What a nanobody needs to hold a leucine-rich repeat protein

One phenylalanine of the target meets two separate loops of the binder at once, and much of this tutorial circles around it. The target is the BspA family leucine-rich repeat surface protein from Olsenella sp. AM30-3LB, or perhaps one domain of it. The binder is a nanobody, numbered sequentially along the chain shown.

Target sequence: HFDTSQVTDMRWMFRGCESLTSLDVSSFDTSEVTDMDYMFYDCRSLTLLDVSHFDTSKVTSMRNMFYDCSSLNKITFGDKFVIN
Starting nanobody: QVQLVESGGGSVQAGGSLRLSCAASGSTSSIRAMGWFRQAPGKEREGVAALLAGFGFKYYADSVKGRFTVSLDNAKNTVYLQMNSLKPEDTALYYCAANKNKEIEFGVESIYNYWGQGTQVTVSA

Co-folded model of the target and the binder:
């Protein structure tokens, strides 16, 4: 559990977590985040991800956010998850 | 409403290649995922490949990994399926599908809202 209430940059946060099979980000407060580029880059073993609580209203870039998540079968987005 | 039109199907010998195209038109701005399904005679329709628009994510069924590549041309709202090293087992009617929903389960056809009419791919021994 991490306090992210003042975090503005989540680029690369989980880059290269290749062996991680599950990840609980439900406690993350993304309301001030402006950049999520490559956030889950190369999370090759992750099978599902729930980002339904993410607020991307201030996010200006999400380039390759889920690149090479080769085992990922299911993603859940929320109402505040806007895609540009 | 979204309309999807597939093209590029045809006949090829085993080991060959084909490139399928799927042009999307209509209310396309909120599409979250686009992908490819296939149905061989007498079999259930199965997921082949998919991508999330704008996120760099690509999904592949185990049976096609390393042989098929899915890609998107955002300017043309067109998704492609490059099929290399084709096998007779790849013979099927290939469908393009699109999803606007919040929950995306890439290989599961029930979550896809829009479907094309299909294009036939035939791979001879």
């Amino acid at each position: 559990h991490f306090d992210t209430s003042q975090v503005t940059d989540m680029r690369w946060m989980f880059r290269g977590c290749e062996s991680l099979t599950s990840l609980d980000v439900s406690s993350f407060d993304t309301s001030e985040v402006t950049d999520m580029d490559y956030m889950f880059y190369d999370c090759r073993s992750l099978t599902l991800l729930d980002v339904s609580h993410f607020d991307t209203s201030k996010v200006t870039s999400m380039r390759n956010m889920f690149y090479d998540c080769s085992s990922l079968n299911k993603i859940t987005f929320g109402d505040k998850f806007v895609i540009n | 409403q979204v309309q999807l039109v597939e093209s590029g199907g045809g006949s090829v010998q085993a080991g060959g290649s084909l490139r399928l195209s799927c042009a999307a038109s209509g209310s396309t701005s909120s599409i979250r995922a686009m992908g490819w399904f296939r149905q061989a005679p007498g079999k259930e329709r199965e997921g082949v490949a998919a991508l999330l628009a704008g996120f760099g994510f690509k999904y592949y069924a185990d049976s096609v990994k390393g042989r098929f590549t899915v890609s998107l041309d955002n300017a043309k709202n067109t998704v492609y399926l490059q099929m290399n090293s084709l096998k007779p087992e790849d013979t099927a009617l290939y469908y393009c599908a699109a999803n606007k929903n919040k929950e995306i389960e890439f290989g599961v056809e029930s979550i896809y809202n829009y479907w094309g009419q299909g294009t036939q791919v035939t791979v001879s021994a």

Every structure and every outcome below is computed by a structure prediction model; none has been confirmed by experiment.

That phenylalanine is the target's F77. In the starting design, the binder's R32 (CDR1), K102 and I104 (both CDR3) all lie against it. Nearby, the target offers a greasy patch that includes M62, M65, F66, L72, F81 and I83, where the binder's F55 and F57 (CDR2) settle. Charge marks the edges: the target's K74 pairs with the binder's E103, and its D79 with the binder's K102. The binder's F106 (CDR3) reaches the target's N73 and I75. Each mutant below is compared with the running best, which at first is this starting design.

1. Q: Take R32Y/F57L. In the binder, R32 lies against the target's F77 and I83, while F57 covers F66, C69 and L72. Is this mutant worth pursuing for binding?

A: Not for binding; the prediction is about unchanged, and the running best stays. Y32 and L57 touch the same target residues as their predecessors. Both replacements keep a sizeable side chain that can cover greasy surface, which probably explains the small effect.

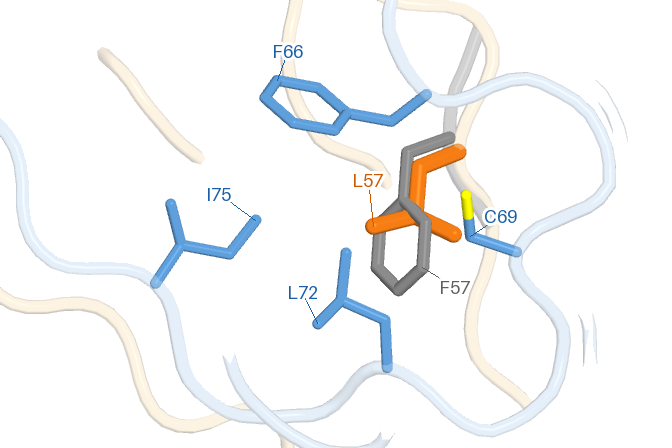
Close-up of F57L, with the old side chain in gray, the new one in orange and the target's F66, C69, L72 and I75 in blue. Throughout, dashed lines are the polar contacts of just the one model drawn; the text goes by what most predictions agree on, which may be fewer bonds.

2. Q: Now F55S/E103R. The binder's F55 is buried among the target's M62, M65, F66, F81 and I83, and its backbone hydrogen-bonds to M65 and F66. E103 forms a salt bridge with K74. If both were replaced, would you call the result a stronger or weaker binder?

A: Weaker, by prediction, so neither replacement is kept. The model no longer places either new side chain with confidence. Serine is small and polar where the patch is greasy, and arginine brings positive charge towards a lysine; either could plausibly hurt, and the pair cannot say which does.

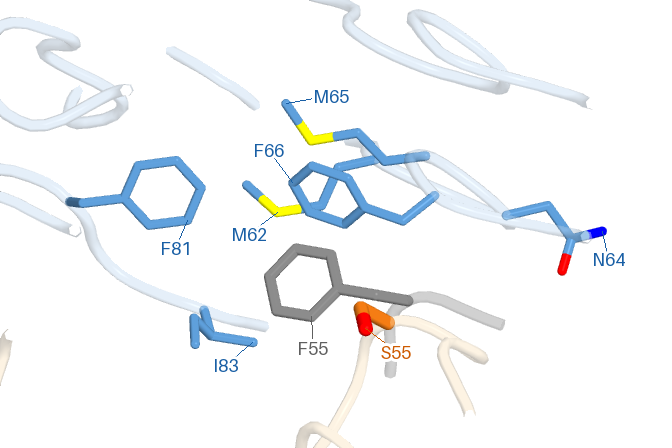
Close-up of F55S near the target's M62, N64, M65, F66, F81 and I83.

3. Q: Consider L52G/Y59H, both in CDR2. The binder's L52 only grazes the target's F66, I75 and F77, and Y59 lightly meets L72 and N73. Is the double replacement tolerated without loss of affinity?

A: Yes, tolerated, with predicted affinity about unchanged; the running best stays. G52 has no lasting contact, but H59 lies against S71 and N73 and its side chain hydrogen-bonds to the backbone of L72. That gain may offset the lost leucine, though F55 and F57 also shift their contacts.

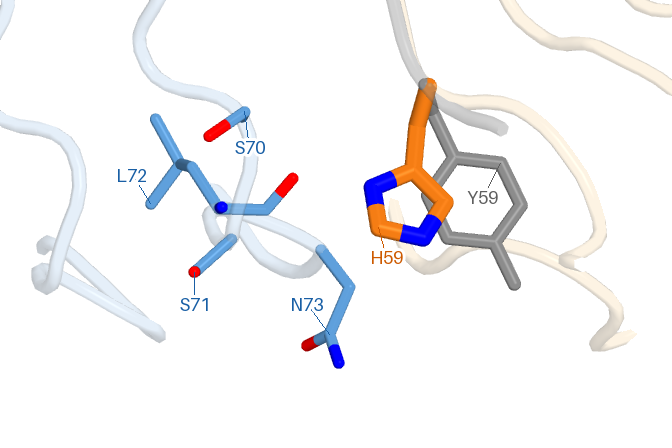
Close-up of Y59H near the target's S70, S71, L72 and N73.

4. Q: Next comes K102L/I111A, in CDR3. The binder's K102 touches the target's F77, G78 and D79, with a salt bridge to D79 and a backbone hydrogen bond to F77. I111 has no lasting contact with the target. Is this mutant worth pursuing for binding?

A: Yes, it is predicted to bind better, and both replacements carry forward. L102 gives up the salt bridge but keeps the backbone bond and its place against F77 and G78. A likely reason is that a greasy side chain suits the phenylalanine; still, the two replacements were made together, so the credit is shared.

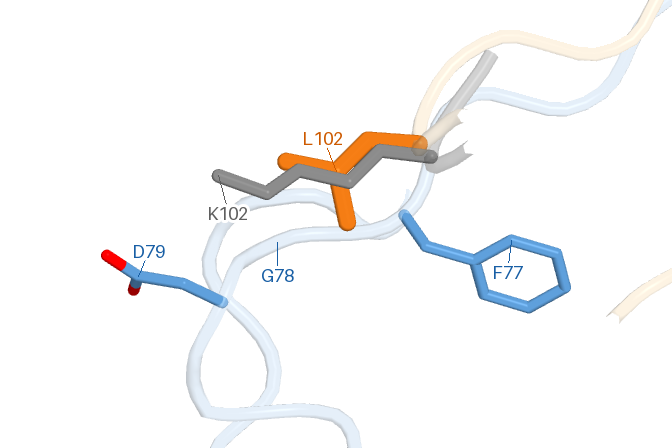
Close-up of K102L near the target's F77, G78 and D79.

5. Q: F106E is a single replacement. The binder's F106 rests on the target's N73 and I75, and its backbone hydrogen-bonds to N73. If it were made, would you call the result a stronger or weaker binder?

A: Much weaker, by prediction, and the running best stays. E106 is not placed with confidence, so no contact can be relied on. With nothing else altered, the loss belongs to this position: a charged side chain probably makes a poor substitute for a greasy aromatic ring here, even with K74 nearby.

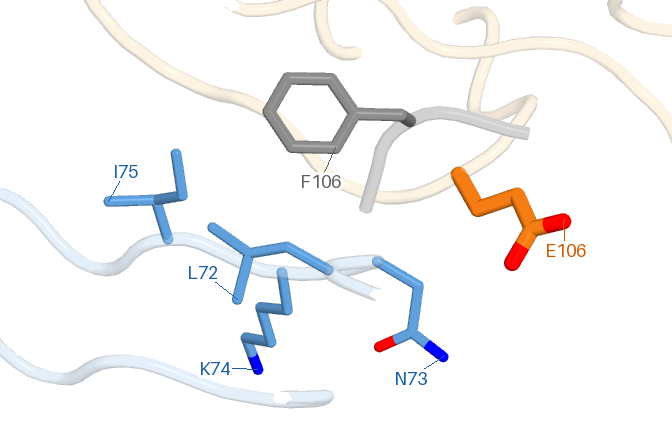
Close-up of F106E near the target's L72, N73, K74 and I75.

6. Q: F55I revisits the CDR2 position that sits among the target's M62, M65, F66, F81 and I83, with backbone hydrogen bonds to M65 and F66. Is it tolerated without loss of affinity?

A: Yes, tolerated, with predicted affinity about unchanged; F55 remains in the running best. I55 still covers F66, F81 and I83, but contact with both methionines and the two backbone bonds disappear. Isoleucine is still greasy, which may be enough to make up for them.

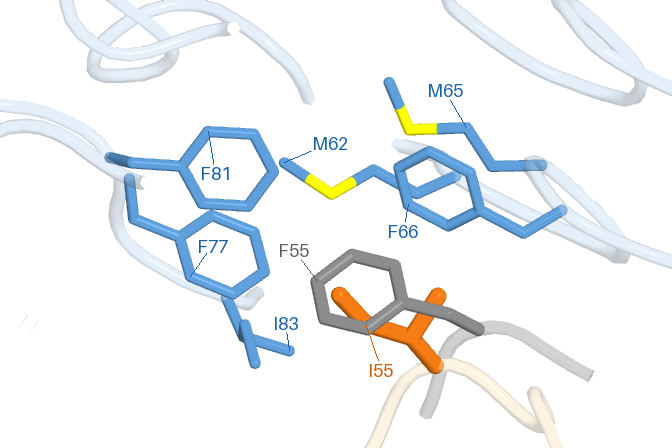
Close-up of F55I near the target's M62, M65, F66, F77, F81 and I83.

7. Q: A53P/F55L/E109P combines three replacements. The binder's A53 just grazes the target's I83, F55 holds the methionine and phenylalanine patch described above, and E109 has no lasting contact. Is this mutant worth pursuing for binding?

A: Yes, it is predicted to bind better, and all three carry forward. L55 keeps both backbone bonds and its contacts with M62, M65, F66 and I83, and meets F77 instead of F81. P53 still only grazes I83, and P109 touches nothing. Leucine's greasy side chain plausibly suits the patch, but the gain cannot be assigned to any one of the three.

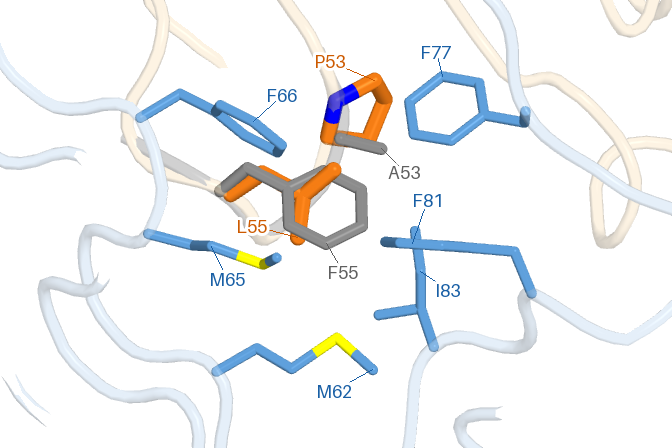
Close-up of F55L and A53P near the target's M62, M65, F66, F77, F81 and I83.

8. Q: Try R32Q/F57M/F106L. The binder's R32 now only skims the target's F77, G78 and F81; F57 covers F66, C69 and L72; F106 lies on L72, N73 and I75 and keeps its backbone bond to N73. If all three were made, would you call the result a stronger or weaker binder?

A: Much weaker, by prediction; none is kept. Q32 merely grazes I83, and M57 trades C69 for I75. L106 retains the backbone bond but loses its side-chain contacts. Leucine lacks the aromatic ring, which may matter there, but three replacements at once leave the cause open.

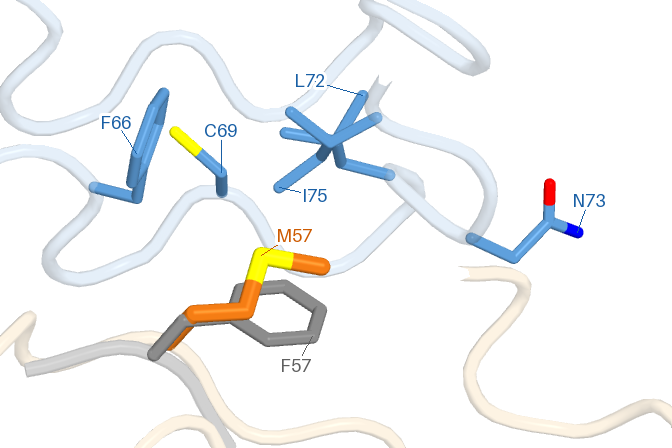
Close-up of F57M near the target's F66, C69, L72, N73 and I75.

9. Q: L55A trims one side chain. The binder's L55 covers the target's M62, M65, F66, F77 and I83, with backbone bonds to M65 and F66. Is it tolerated without loss of affinity?

A: No, affinity is predicted to fall, and L55 stays. A55 keeps both backbone bonds, yet its side chain reaches only F66 and I83. As the sole replacement, it suggests that the backbone bonds are not enough and that greasy bulk matters here.

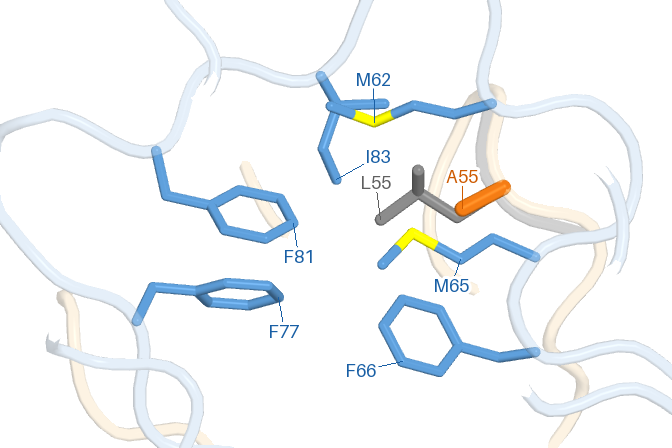
Close-up of L55A near the target's M62, M65, F66, F77, F81 and I83.

10. Q: F57L/L102T touches two loops. The binder's F57 covers the target's F66, C69 and L72; L102 lies on F77 and G78 and has a backbone bond to F77. Is this mutant worth pursuing for binding?

A: No, it is predicted to bind worse, and the running best stays. L57 loses C69, while T102 keeps the backbone bond and F77 but loses G78. Threonine is smaller and more polar than leucine, a plausible handicap, though the pair does not separate the two effects.

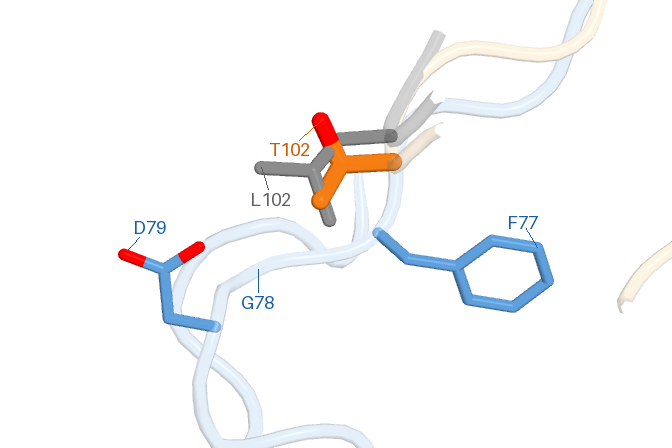
Close-up of L102T near the target's F77, G78 and D79.

11. Q: In G54R/F106L, the binder's G54 just grazes the target's M62, and F106 covers L72, N73 and I75 with its backbone bond to N73. If both were made, would you call the result a stronger or weaker binder?

A: Much weaker, by prediction; neither is kept. R54 gains contact with I83, but L106 is left with N73 alone, backbone bond included. The lost greasy contact around position 106 may be the reason, although the new arginine could contribute too.

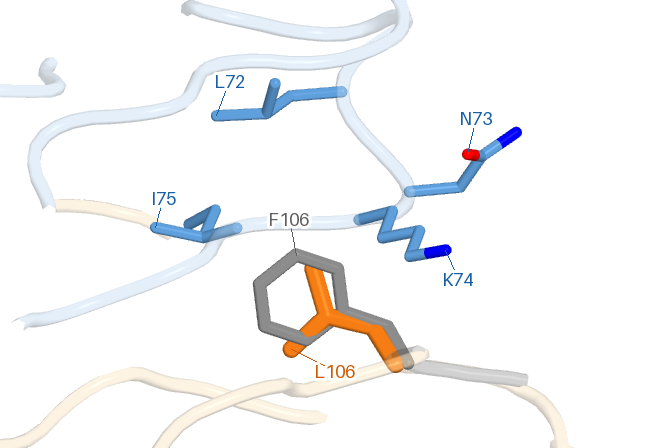
Close-up of F106L near the target's L72, N73, K74 and I75.

12. Q: F57Y/L102S/I104L alters three contact positions. The binder's F57 covers the target's F66, C69 and L72; L102 lies on F77 and G78; I104 lies on F77. The last two also have backbone bonds, to F77 and I75 respectively. Is the trio tolerated without loss of affinity?

A: No, a large loss is predicted, and the running best stays. Y57 gains a side-chain hydrogen bond to the backbone of L72 but leaves F66. S102 keeps only its backbone bond, while L104 preserves the contacts of I104. Small, polar serine offers little to greasy F77, a possible part of the cause.

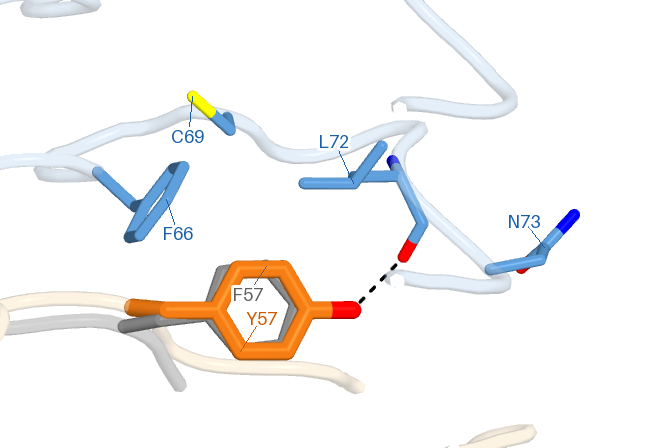
Close-up of F57Y near the target's F66, C69, L72 and N73.

13. Q: L52I/L102I swaps leucine for its isomer twice. The binder's L52 rests on the target's F77; L102 covers F77 and G78 and has a backbone bond to F77. Is this mutant worth pursuing for binding?

A: No, it is predicted to bind much worse, and both leucines stay. I52 only skims I75, F77 and I83, and I102 keeps its backbone bond but not its side-chain contacts. Being greasy is apparently not sufficient; the side chain's shape may count as well, at one position or both.

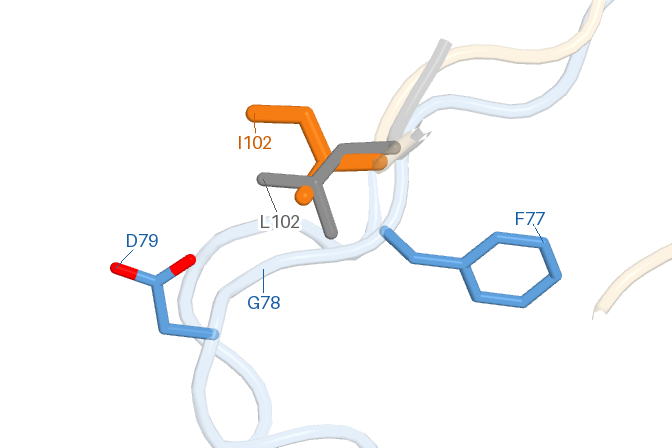
Close-up of L102I near the target's F77, G78 and D79.

14. Q: L102K/F106L brings lysine back to 102. The binder's L102 covers the target's F77 and G78, with a backbone bond to F77; F106 covers L72, N73 and I75, with one to N73. If both were made, would you call the result a stronger or weaker binder?

A: Much weaker, by prediction; neither is kept. K102 regains the salt bridge with D79 and holds its backbone bond, but its side chain leaves F77 and G78. L106 keeps N73 only. The restored charge pair evidently does not make up for what the two replacements lose together.

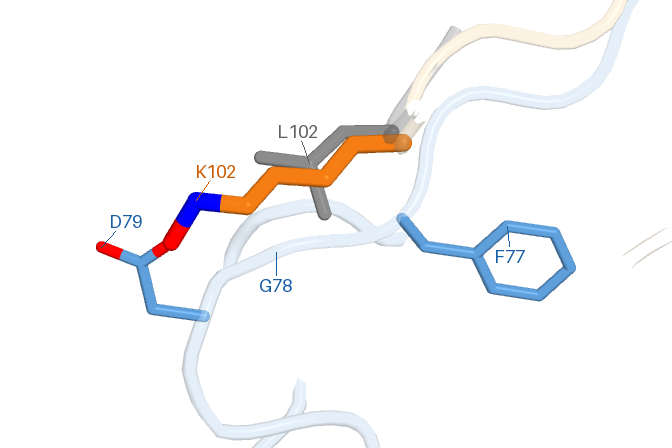
Close-up of L102K near the target's F77, G78 and D79.

15. Q: Y59D/L102T pairs a light contact with a firm one. The binder's Y59 grazes the target's L72 and N73; L102 covers F77 and G78, with its backbone bond to F77. Is the pair tolerated without loss of affinity?

A: No, affinity is predicted to be lost, and the running best stays. D59 merely grazes S70. T102 again keeps the backbone bond and F77 but not G78. Reduced greasy contact at 102 is a reasonable suspect, with D59 an unresolved partner.

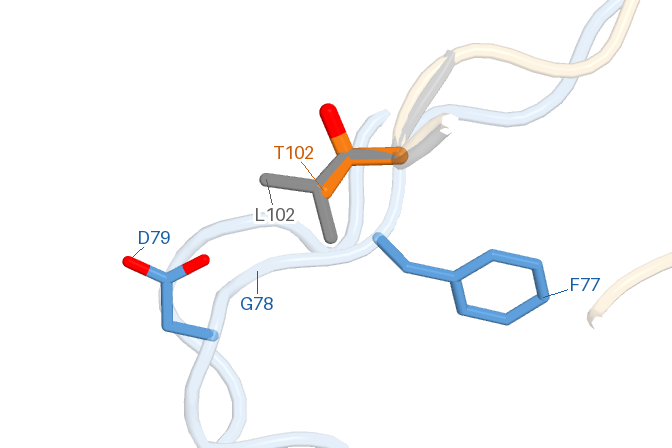
Close-up of L102T near the target's F77, G78 and D79.

16. Q: F57Y/I104T/E105S alters three more contacts. The binder's F57 covers the target's F66, C69 and L72; I104 lies on F77 and has a backbone bond to I75; E105 rests on K74. Is this mutant worth pursuing for binding?

A: No, it is predicted to bind much worse, and none is kept. Y57 holds all three contacts and adds a side-chain hydrogen bond to the backbone of L72. T104 keeps its backbone bond but loses F77, and S105 only skims N73 and K74. Lost greasy contact at 104 and lost charge at 105 are both plausible causes.

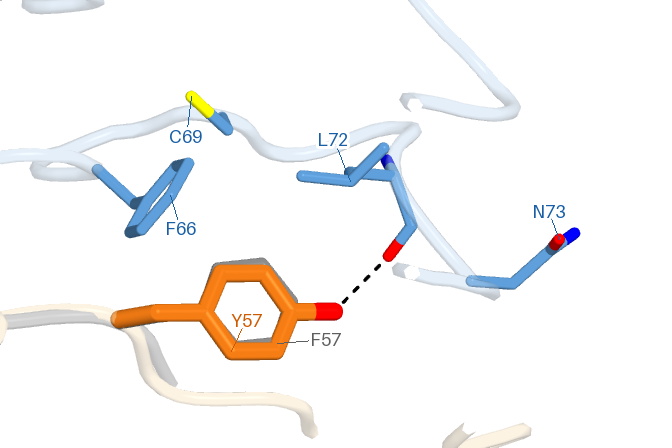
Close-up of F57Y near the target's F66, C69, L72 and N73.

17. Q: F57L/E103D looks conservative. The binder's F57 covers the target's F66, C69 and L72, and E103 forms its salt bridge with K74. If both were made, would you call the result a stronger or weaker binder?

A: Weaker, by prediction, so the running best stays. L57 loses C69, and D103 hydrogen-bonds to T76 instead of pairing with K74. Aspartate has the same charge but a shorter side chain, which may explain the missing salt bridge; how much each replacement costs is unclear.

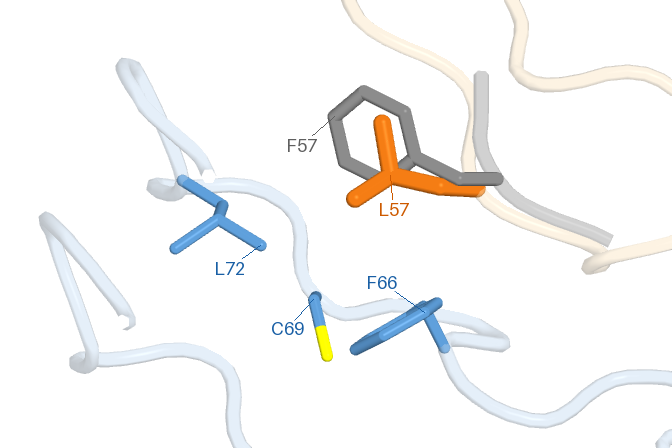
Close-up of F57L near the target's F66, C69 and L72.

18. Q: N99T lies in CDR3, where the binder's N99 has no lasting contact with the target. Is it tolerated without loss of affinity?

A: Yes, and affinity is even predicted to improve, so N99T carries forward. T99 touches nothing on the target either. Elsewhere, L52 adds contact with I75 and F106 with K74, but the contacts do not show how a replacement at 99 brings this about.

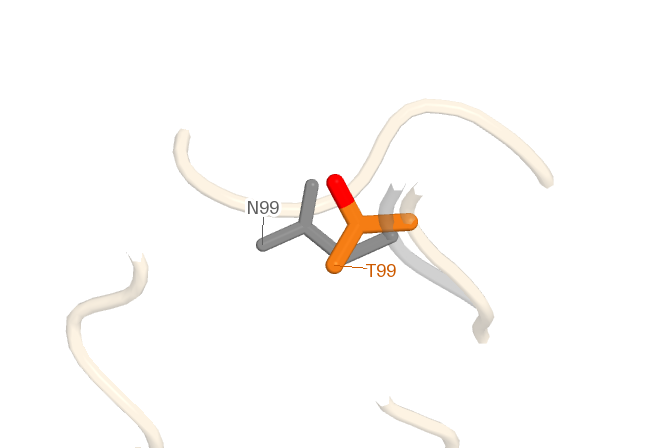
Close-up of N99T, with no target residue close enough to be drawn.

The last mutant is the overall best. It carries A53P, F55L, N99T, K102L, E109P and I111A, and is predicted to bind far better than the starting design.

Final nanobody: QVQLVESGGGSVQAGGSLRLSCAASGSTSSIRAMGWFRQAPGKEREGVAALLPGLGFKYYADSVKGRFTVSLDNAKNTVYLQMNSLKPEDTALYYCAATKNLEIEFGVPSAYNYWGQGTQVTVSA

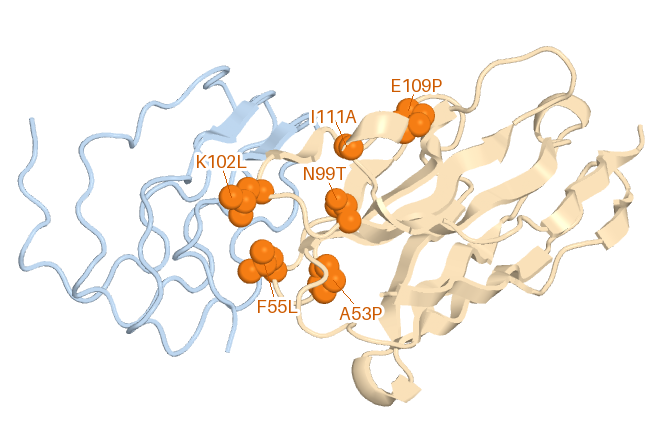
The whole final complex, with the target in pale blue, the binder in pale orange and the side chains that differ from the start as orange spheres.

What does this target want from a binder? The predictions favor greasy side chains over its methionine and phenylalanine patch. At 55, leucine belongs to an improved mutant and isoleucine matches phenylalanine, while alanine alone is costly. At 102, leucine against F77 is the best choice seen; lysine, threonine, serine and isoleucine all appear in weaker mutants, though never alone.

Position 106 favors phenylalanine. Glutamate there is very costly by itself, and leucine appears only in much weaker combinations. Phenylalanine also remains the safest choice at 57: leucine gives mixed results, and methionine and tyrosine appear only in losing company. At 103, glutamate's salt bridge with K74 looks worth keeping, since arginine and aspartate both arrive in weaker pairs. Keeping I104 and E105 is prudent but less well tested.

The predictions advise against putting charge at 106, shrinking 55 to alanine, or counting on a backbone hydrogen bond to rescue a poorly matched side chain. They also favor looking beyond direct contacts, as threonine at 99 shows, even when the reason stays hidden.